The binder, a 64-residue helical minibinder, covered a patch of β-sheet on a DUF2283 domain-containing protein, together with the loops on either side. This surface mixed small and hydrophobic side chains with charged ones.

Target sequence: MRRDYFELDVTNVDWVENDGDPSKPNVVIEFTGAAAELEERLTDRSGNLLDESEVDAALRLTDDLDDPDAGGVVAVTNRITGEFVLELNEDADDVLKFVRAARRYGEATGDDGRYRVEIRVDGEELAVYEKATFLVYSEDGDLLRSHSLIPSGIEL

Starting binder: SAFQRLVRYLSAETGLPEIEVRFEIIFELGLKEELKEAFEVFERRGRLEEYYEYALERFREAQR

Predicted complex (target, then binder):
């Protein structure tokens, strides 16, 4: 699937800077390509939709964060197989702002689900996930913990 | 799955959380494909213990 067939939009993040009531940050990923191709990647071998415990989300930067126009690739992956469900290009600042909002939301509310991901095809909702972890990696492949959303708890 | 077992093994050996292991494998250029190919070779030859040792060495090299 081509990266330019995906568009990402983030909502419910402005409250962090505007002294508003906490709202769960939301990511909408719209796919404008062949629906069957994305549906296949979002299903297991039995044809069941992957659930939120079976997907991971991350950003891999393609530029140094010192670059004011730094970009990256947002990835949603199948946790079971390690295969990509989708990849899309996005501005690093937009993703990092979303991660900060999700972190603040979790701190303010104690909600286990810290952000929501909607995956849509041709305007129709295909999948919705509530997630708590979002990892950010440098261009060189190093985990940037200070820019990541990592829940405290039973994980090491 | 073979991927899940590999991730579990590497997590146990390195102390990294499984999600970090998954993305280290996925984001390192060529590593996921290399380890998939190696698994098939070692499995076909009945040498899976050697596969896990090989995979650990490759994983640690990739982290440097």
């Amino acid at each position: 699937m081509r990266r330019d067939y995906f568009e990402l939009d983030v909502t419910n993040v402005d409250w962090v800077e505007n002294d508003g009531d906490p709202s769960k940050p939301n990511v909408v990923i719209e796919f404008t390509g062949a629906a069957a191709e994305l549906e296949e990647r979002l299903t297991d071998r039995s044809g069941n939709l992957l659930d939120e415990s079976e997907v991971d989300a991350a950003l891999r930067l393609t530029d140094d964060l010192d670059d004011p126009d730094a970009g990256g690739v947002v990835a949603v992956t199948n946790r079971i197989t390690g295969e990509f469900v989708l990849e899309l290009n996005e501005d690093a600042d937009d993703v990092l702002k979303f991660v900060r909002a999700a972190r603040r939301y979790g701190e303010a509310t104690g909600d286990d689900g810290r952000y929501r991901v909607e995956i849509r095809v041709d305007g129709e909702e295909l999948a919705v996930y509530e997630k708590a972890t979002f990892l950010v990696y440098s261009e060189d492949g190093d985990l940037l913990r200070s820019h990541s959303l990592i829940p405290s708890g039973i994980e090491l | 799955s073979a991927f899940q077992r590999l991730v579990r093994y590497l997590s146990a050996e390195t102390g990294l959380p499984e999600i970090e292991v998954r993305f280290e494998i996925i984001f390192e250029l060529g590593l996921k494909e290399e380890l998939k190919e190696a698994f098939e070779v070692f499995e076909r030859r009945g040498r899976l213990e050697e596969y896990y040792e090989y995979a650990l060495e490759r994983f640690r090299e990739a982290q440097r």

Binder helix 2 lay across the target's strands near Asp56, Ala58 and Tyr137, while helices 1 and 3 met the target loop from Ile80 to Glu83. All structures, and all verdicts on whether binding rose, fell or held, came from computation rather than experiment. Each step modified the best design so far, called the reference. Replaced residues are always the binder's, and their contact partners the target's.

## Step 1: positions 24 and 28

The replacements were glutamate 24 to asparagine and glutamate 28 to lysine. Glu24 only grazed Tyr137 and Gly141, and Glu28 had no lasting partner.

Predicted affinity was higher, and this became the reference. Asn24 lay against Tyr137 and hydrogen-bonded to it, while Lys28 bonded to the Asp140 backbone and formed a salt bridge with Asp142. Binder Glu20 also gained a backbone hydrogen bond to Tyr137. Removing two negative charges beside an acidic loop probably helped, though neither replacement was tested alone.

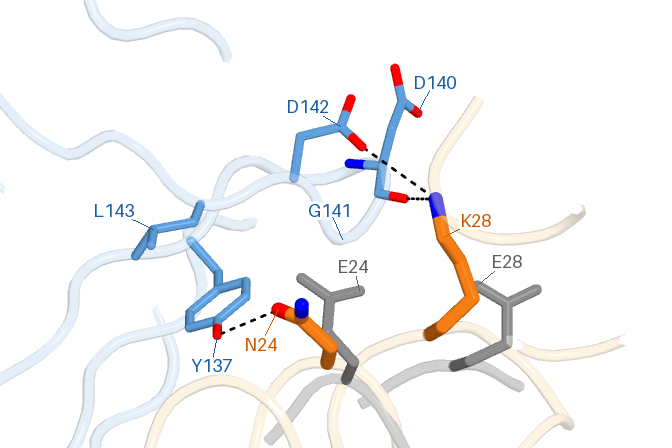
Glutamate 24 to asparagine and glutamate 28 to lysine near Tyr137, Asp140 and Asp142, with old side chains gray, new ones orange and target residues blue. Each close-up shows one of several predicted models, with close polar atoms joined by dashes; some don't hold up in repeat predictions, and the text doesn't count them.

## Step 2: position 4

A single replacement, glutamine 4 to methionine, altered a helix 1 residue resting on Ile80.

It was expected to hurt and was dropped. Met4 also rested on Ile80, so the contacts did not explain the loss.

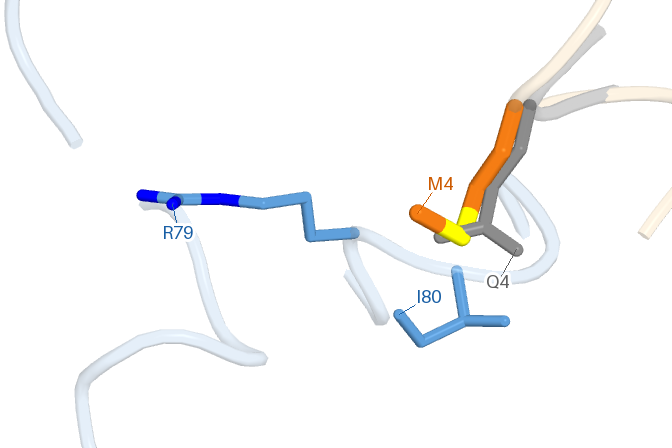
Glutamine 4 to methionine beside target Arg79 and Ile80.

## Step 3: positions 16, 26 and 36

This step combined leucine 16 to tyrosine, isoleucine 26 to leucine and lysine 36 to histidine. Ile26, on helix 2, sat against Thr77, Gly82 and Phe84, whereas Leu16 just brushed Arg145 and Lys36 brushed Glu83.

The set was predicted to be damaging. Leu26 lost Phe84, and neither Tyr16 nor His36 held a contact. Isoleucine's branching may have fitted better, but the other replacements could have contributed.

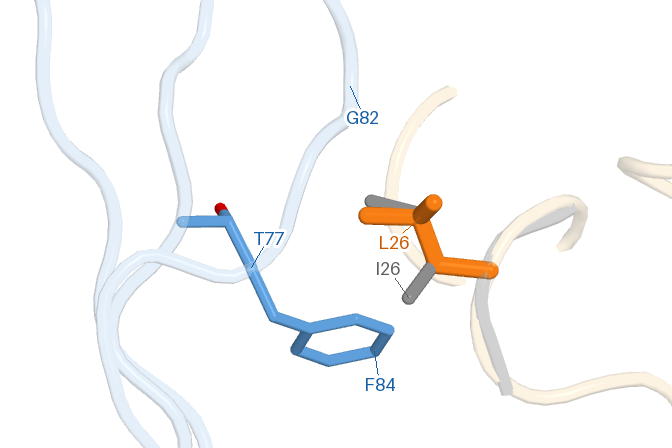
Isoleucine 26 to leucine near target Thr77, Gly82 and Phe84.

## Step 4: positions 4, 27 and 32

Glutamine 4 to histidine came with phenylalanine 27 to leucine and lysine 32 to arginine. Gln4 touched Ile80, Phe27 on helix 2 nestled among Ala58, Arg60, Ala75, Phe84 and Tyr137, and Lys32 met Gly82 and paired with Glu83.

Predicted affinity was far lower. Arg32 preserved its contacts, but His4 hardly reached Ile80 and Leu27 retained only Phe84. Binder Ile19, Glu20 and Lys28 each lost an interaction too. Leucine plausibly underfilled the ring's pocket.

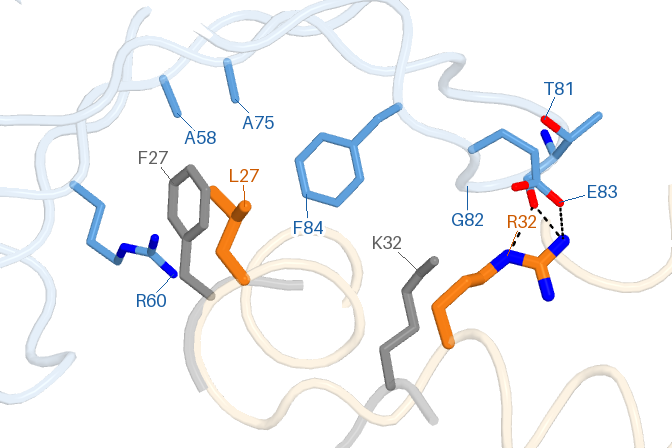
Phenylalanine 27 to leucine and lysine 32 to arginine, with target Ala58, Arg60, Glu83 and Phe84.

## Step 5: positions 4 and 20

Next came glutamine 4 to valine, beside Ile80, and glutamate 20 to tryptophan. Glu20, on helix 2, had a salt bridge to Arg145, contact with Leu143 and a backbone hydrogen bond to Tyr137.

The pair was expected to hurt badly. The binder could not be placed reliably, leaving no contacts to read. Trading a salt bridge for a bulky ring was one likely cause.

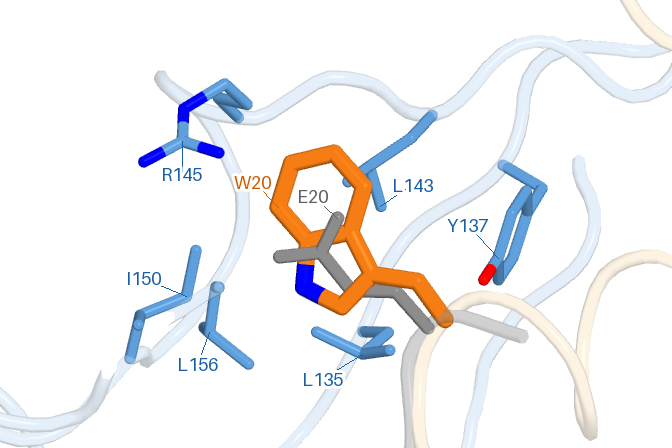
Glutamate 20 to tryptophan near target Tyr137, Leu143 and Arg145.

## Step 6: positions 19, 23 and 28

The replacements were isoleucine 19 to phenylalanine, phenylalanine 23 to tryptophan and lysine 28 to arginine. On helix 2, Ile19 touched Asp56, Thr133 and Leu135, and Phe23 covered Asp56 through Ala58, Thr77 and Tyr137. Lys28 engaged Asp140 and Asp142.

Modelled affinity fell sharply. Phe19 met Leu135 and Glu155, Trp23 added Leu135, and Arg28 kept the salt bridge but exchanged Asp140 for Gly141. Binder Glu20 and Asn24 each lost a hydrogen bond to Tyr137, and Phe27 lost Ala58, suggesting that extra bulk displaced the helix.

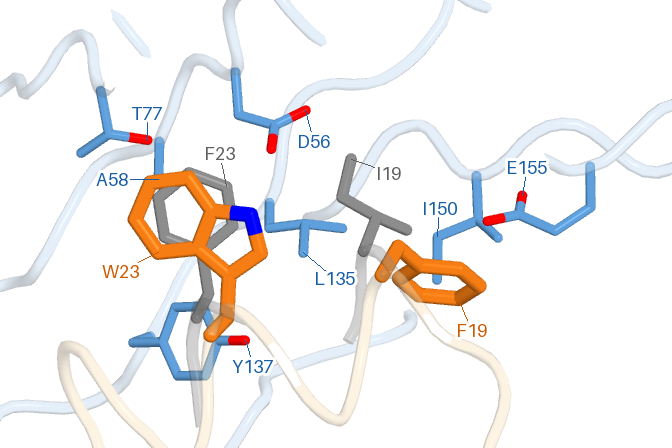
Isoleucine 19 to phenylalanine and phenylalanine 23 to tryptophan, with target Asp56, Leu135 and Tyr137.

## Step 7: positions 3, 20 and 27

Phenylalanine 3 to leucine joined glutamate 20 to aspartate and phenylalanine 27 to methionine. Phe3, on helix 1, lay over Thr81 and Gly82, Glu20 paired with Arg145, and Phe27 occupied its pocket.

This was predicted to be severely damaging, and no dependable complex emerged. Aspartate's shorter reach or either missing ring could have been responsible.

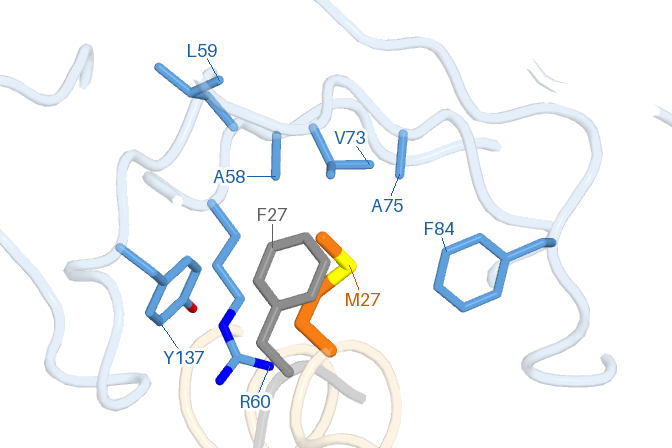
Phenylalanine 27 to methionine among target Ala58, Arg60, Phe84 and Tyr137.

## Step 8: positions 3, 22 and 36

Here phenylalanine 3 to leucine accompanied arginine 22 to tryptophan and lysine 36 to glutamate. Phe3 covered Thr81 and Gly82, and Lys36 skimmed Glu83. Arg22, on helix 2, formed a salt bridge with Asp56 while touching the like-charged Arg79.

Computed affinity was much lower, with the binder's placement uncertain. Losing the Asp56 pairing and bringing an acid near Glu83 may have outweighed any relief of repulsion from Arg79.

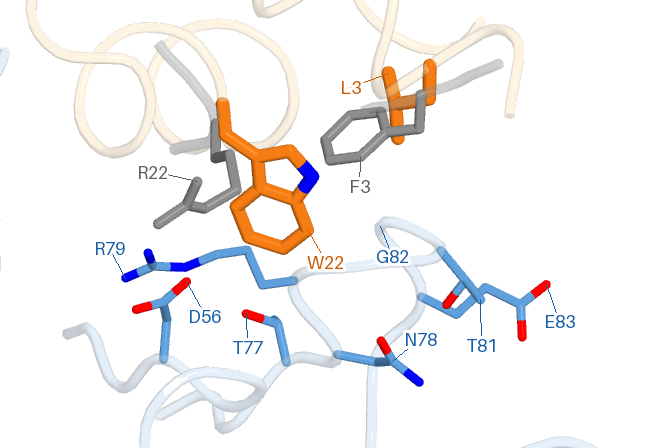
Arginine 22 to tryptophan and phenylalanine 3 to leucine near target Asp56, Arg79 and Thr81.

## Step 9: position 23

Phenylalanine 23 to leucine was tried alone. The ring had spanned Asp56, Ala57, Ala58, Thr77 and Tyr137.

The replacement was predicted to be strongly advantageous and entered the reference. Leu23 touched just Asp56, Leu135 and Tyr137, while binder Ile19 lost Leu135 and Glu20 lost its backbone hydrogen bond. The contacts alone did not explain the gain, but a smaller side chain may have let the helix sit with less strain.

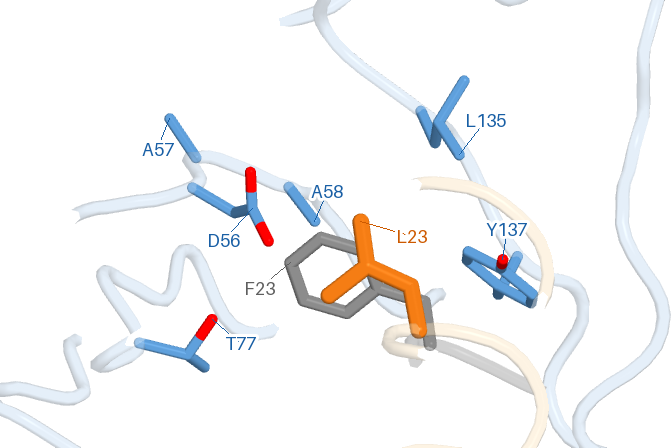
Phenylalanine 23 to leucine among target Asp56, Leu135 and Tyr137.

## Step 10: positions 3 and 20

Phenylalanine 3 to tyrosine was paired with glutamate 20 to glutamine. Phe3 now touched Arg79, Thr81 and Gly82, and Glu20 met Leu143 and Arg145.

Predicted affinity dropped steeply. Tyr3 exchanged Arg79 for Ile80, and Gln20 kept Leu143 without the salt bridge. Binder Ile19 and Leu23 shifted their packing, and Asn24 lost its backbone hydrogen bond. Since glutamine nearly matches glutamate in shape, the missing charge probably contributed.

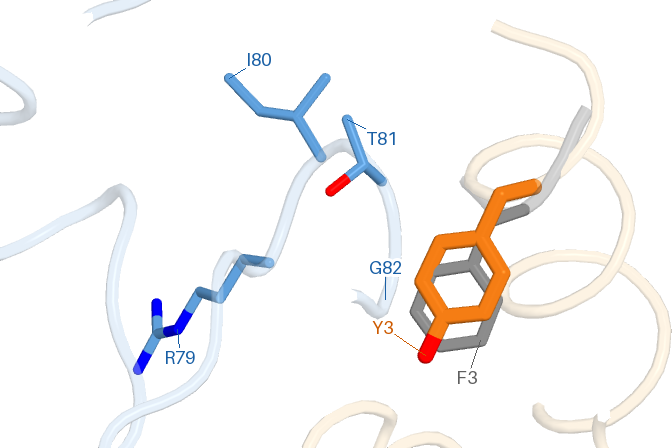
Phenylalanine 3 to tyrosine beside target Arg79 through Gly82.

## Step 11: positions 22, 26 and 27

Helix 2 received arginine 22 to tyrosine, isoleucine 26 to phenylalanine and phenylalanine 27 to tryptophan. Arg22 had paired with Asp56, while Ile26 and Phe27 shared Phe84.

The trio was expected to hurt greatly, and modelling gave no trustworthy arrangement. Crowding against the sheet and the lost salt bridge were both plausible causes.

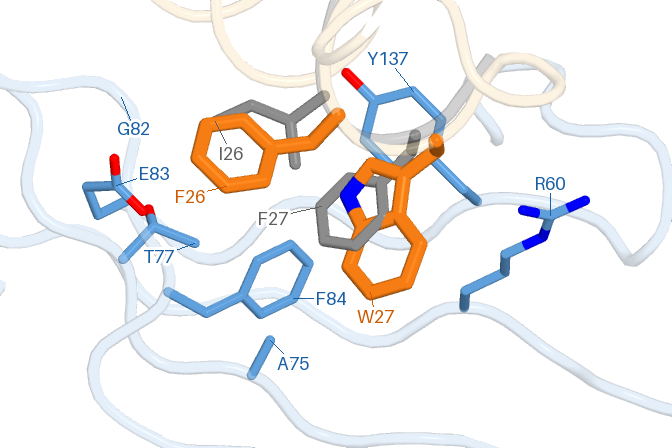
Isoleucine 26 to phenylalanine and phenylalanine 27 to tryptophan near target Arg60, Thr77 and Phe84.

## Step 12: positions 4, 23 and 27

This step made glutamine 4 to valine, leucine 23 to tyrosine and phenylalanine 27 to tyrosine replacements. Gln4 touched Ile80, Leu23 met Asp56, Leu135 and Tyr137, and Phe27 reached Ala75 within its pocket.

The result was far lower predicted affinity. Val4 kept Ile80, and Tyr23 hydrogen-bonded to Thr77 and the backbone of Asp56 and Ala57. However, Tyr27 lost Ala75, binder Ile26 lost Thr77, and Asn24 made less contact with Tyr137. The new bonds apparently did not repay the disturbed packing and the cost of burying hydroxyls.

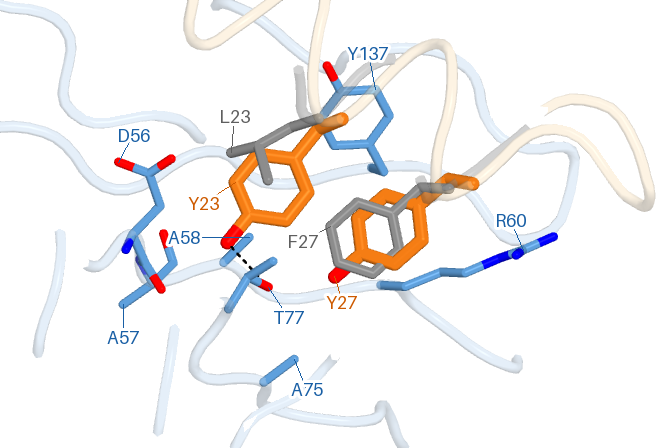
Leucine 23 to tyrosine and phenylalanine 27 to tyrosine, with target Asp56, Ala75 and Thr77.

## Step 13: positions 3 and 24

Phenylalanine 3 to tyrosine returned, this time with asparagine 24 to histidine. Phe3 lay on Arg79, Thr81 and Gly82, and Asn24 hydrogen-bonded to Tyr137.

Together they were predicted to be damaging. Tyr3 again traded Arg79 for Ile80, and His24 only grazed Tyr137 and Gly141. The lost hydrogen bonds offered a likely reason, though tyrosine's share remained unknown.

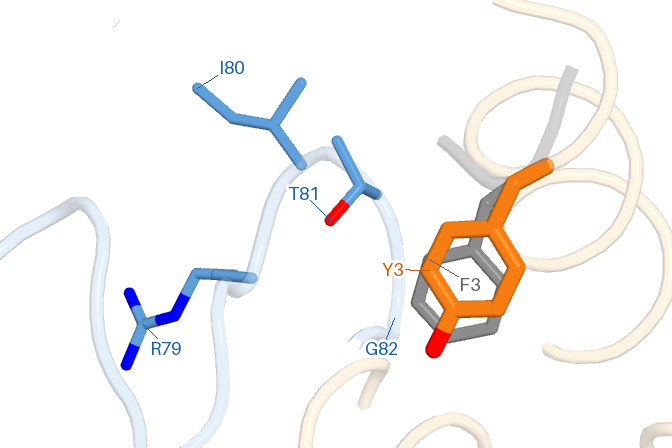
Phenylalanine 3 to tyrosine near target Arg79, Ile80, Thr81 and Gly82.

## Step 14: positions 4, 29 and 32

Glutamine 4 to methionine was combined with leucine 29 to proline and lysine 32 to phenylalanine. Gln4 touched Ile80, loop residue Leu29 had no stable partner, and Lys32 on helix 3 bonded to the Gly82 backbone and paired with Glu83.

The combination was expected to help, and all three were carried forward. Met4 stayed on Ile80, Pro29 reached Asp140, and Phe32 lay on Gly82 without lysine's polar bonds. Because Met4 alone had been unfavorable in an earlier reference, the gain probably came from proline stiffening the loop, the ring covering glycine, or both.

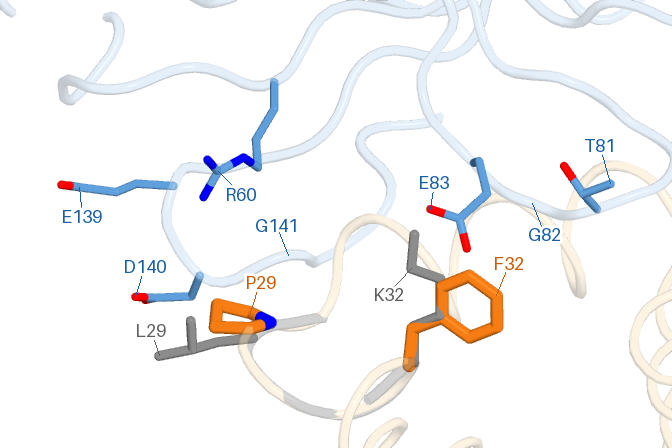
Leucine 29 to proline and lysine 32 to phenylalanine near target Gly82, Glu83 and Asp140.

## Step 15: positions 29 and 32

Proline 29 to threonine and phenylalanine 32 to tyrosine altered the residues resting on Asp140 and Gly82, respectively.

Predicted affinity was much lower. Tyr32 gained a bond to the Thr81 backbone and wider contact with that loop, but Thr29 merely brushed Arg60, and binder Lys28 lost Gly141. This was consistent with proline organizing the binder's loop, without isolating its effect.

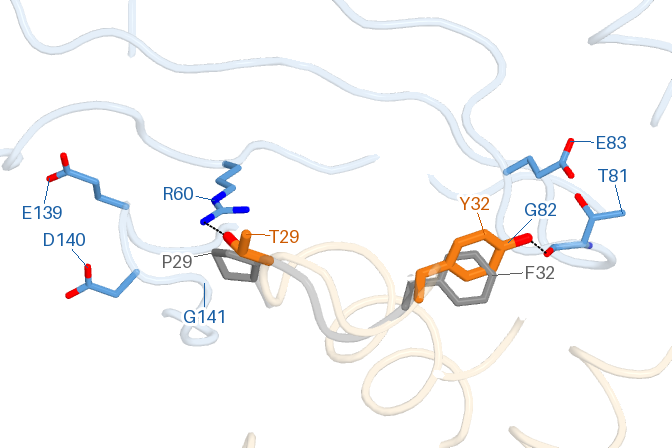
Proline 29 to threonine and phenylalanine 32 to tyrosine, with target Arg60, Thr81 and Asp140.

## Step 16: positions 4 and 18

The replacements were methionine 4 to alanine and glutamate 18 to isoleucine. Met4 leaned on Ile80, while Glu18 on helix 2 made no persistent contact.

The pair was expected to hurt. Ile18 found Leu156, but Ala4 scarcely reached Ile80 and binder Ile19 lost Asp56. The added contact seemingly failed to offset those losses.

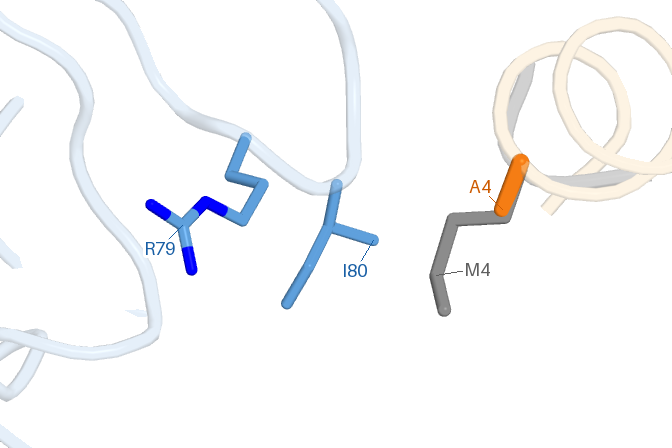
Methionine 4 to alanine beside target Arg79 and Ile80.

## What the predictions favored

The best design came from step 14, with far higher predicted affinity than the start and a confidently modelled interface. It carried Met4, Leu23, Asn24, Lys28, Pro29 and Phe32.

Final binder: SAFMRLVRYLSAETGLPEIEVRLNIIFKPGLFEELKEAFEVFERRGRLEEYYEYALERFREAQR

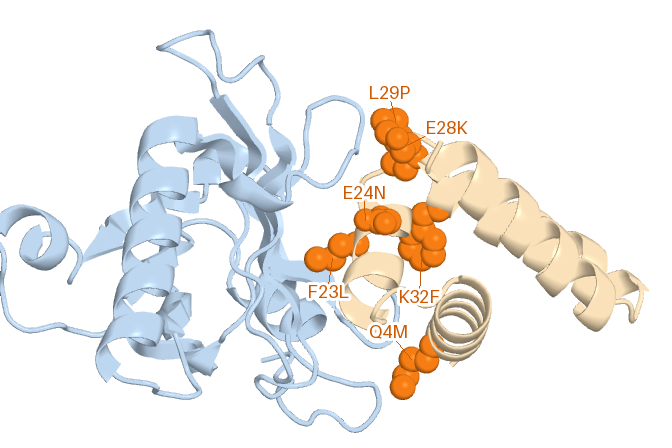
The final complex, with the target pale blue, the binder pale orange and side chains differing from the start as orange spheres.

The predictions favored a closely fitted hydrophobic face on binder helix 2, formed by Ile19, Leu23, Ile26 and Phe27. Leucine at 23 was the only gain traced to a single replacement. Around this core, they favored Glu20 opposite target Arg145, Arg22 opposite Asp56, Asn24 bonding to Tyr137 and Lys28 pairing with Asp142. At the edges, binder Phe3, Met4 and Phe32 covered target Ile80 through Gly82, and Pro29 met Asp140.

The predictions argued against larger aromatics along helix 2, replacing Phe3 or Phe27, and removing the charges at binder positions 20 and 22, although these warnings rested on combined replacements. Extra contacts or hydrogen bonds did not by themselves mean higher predicted affinity.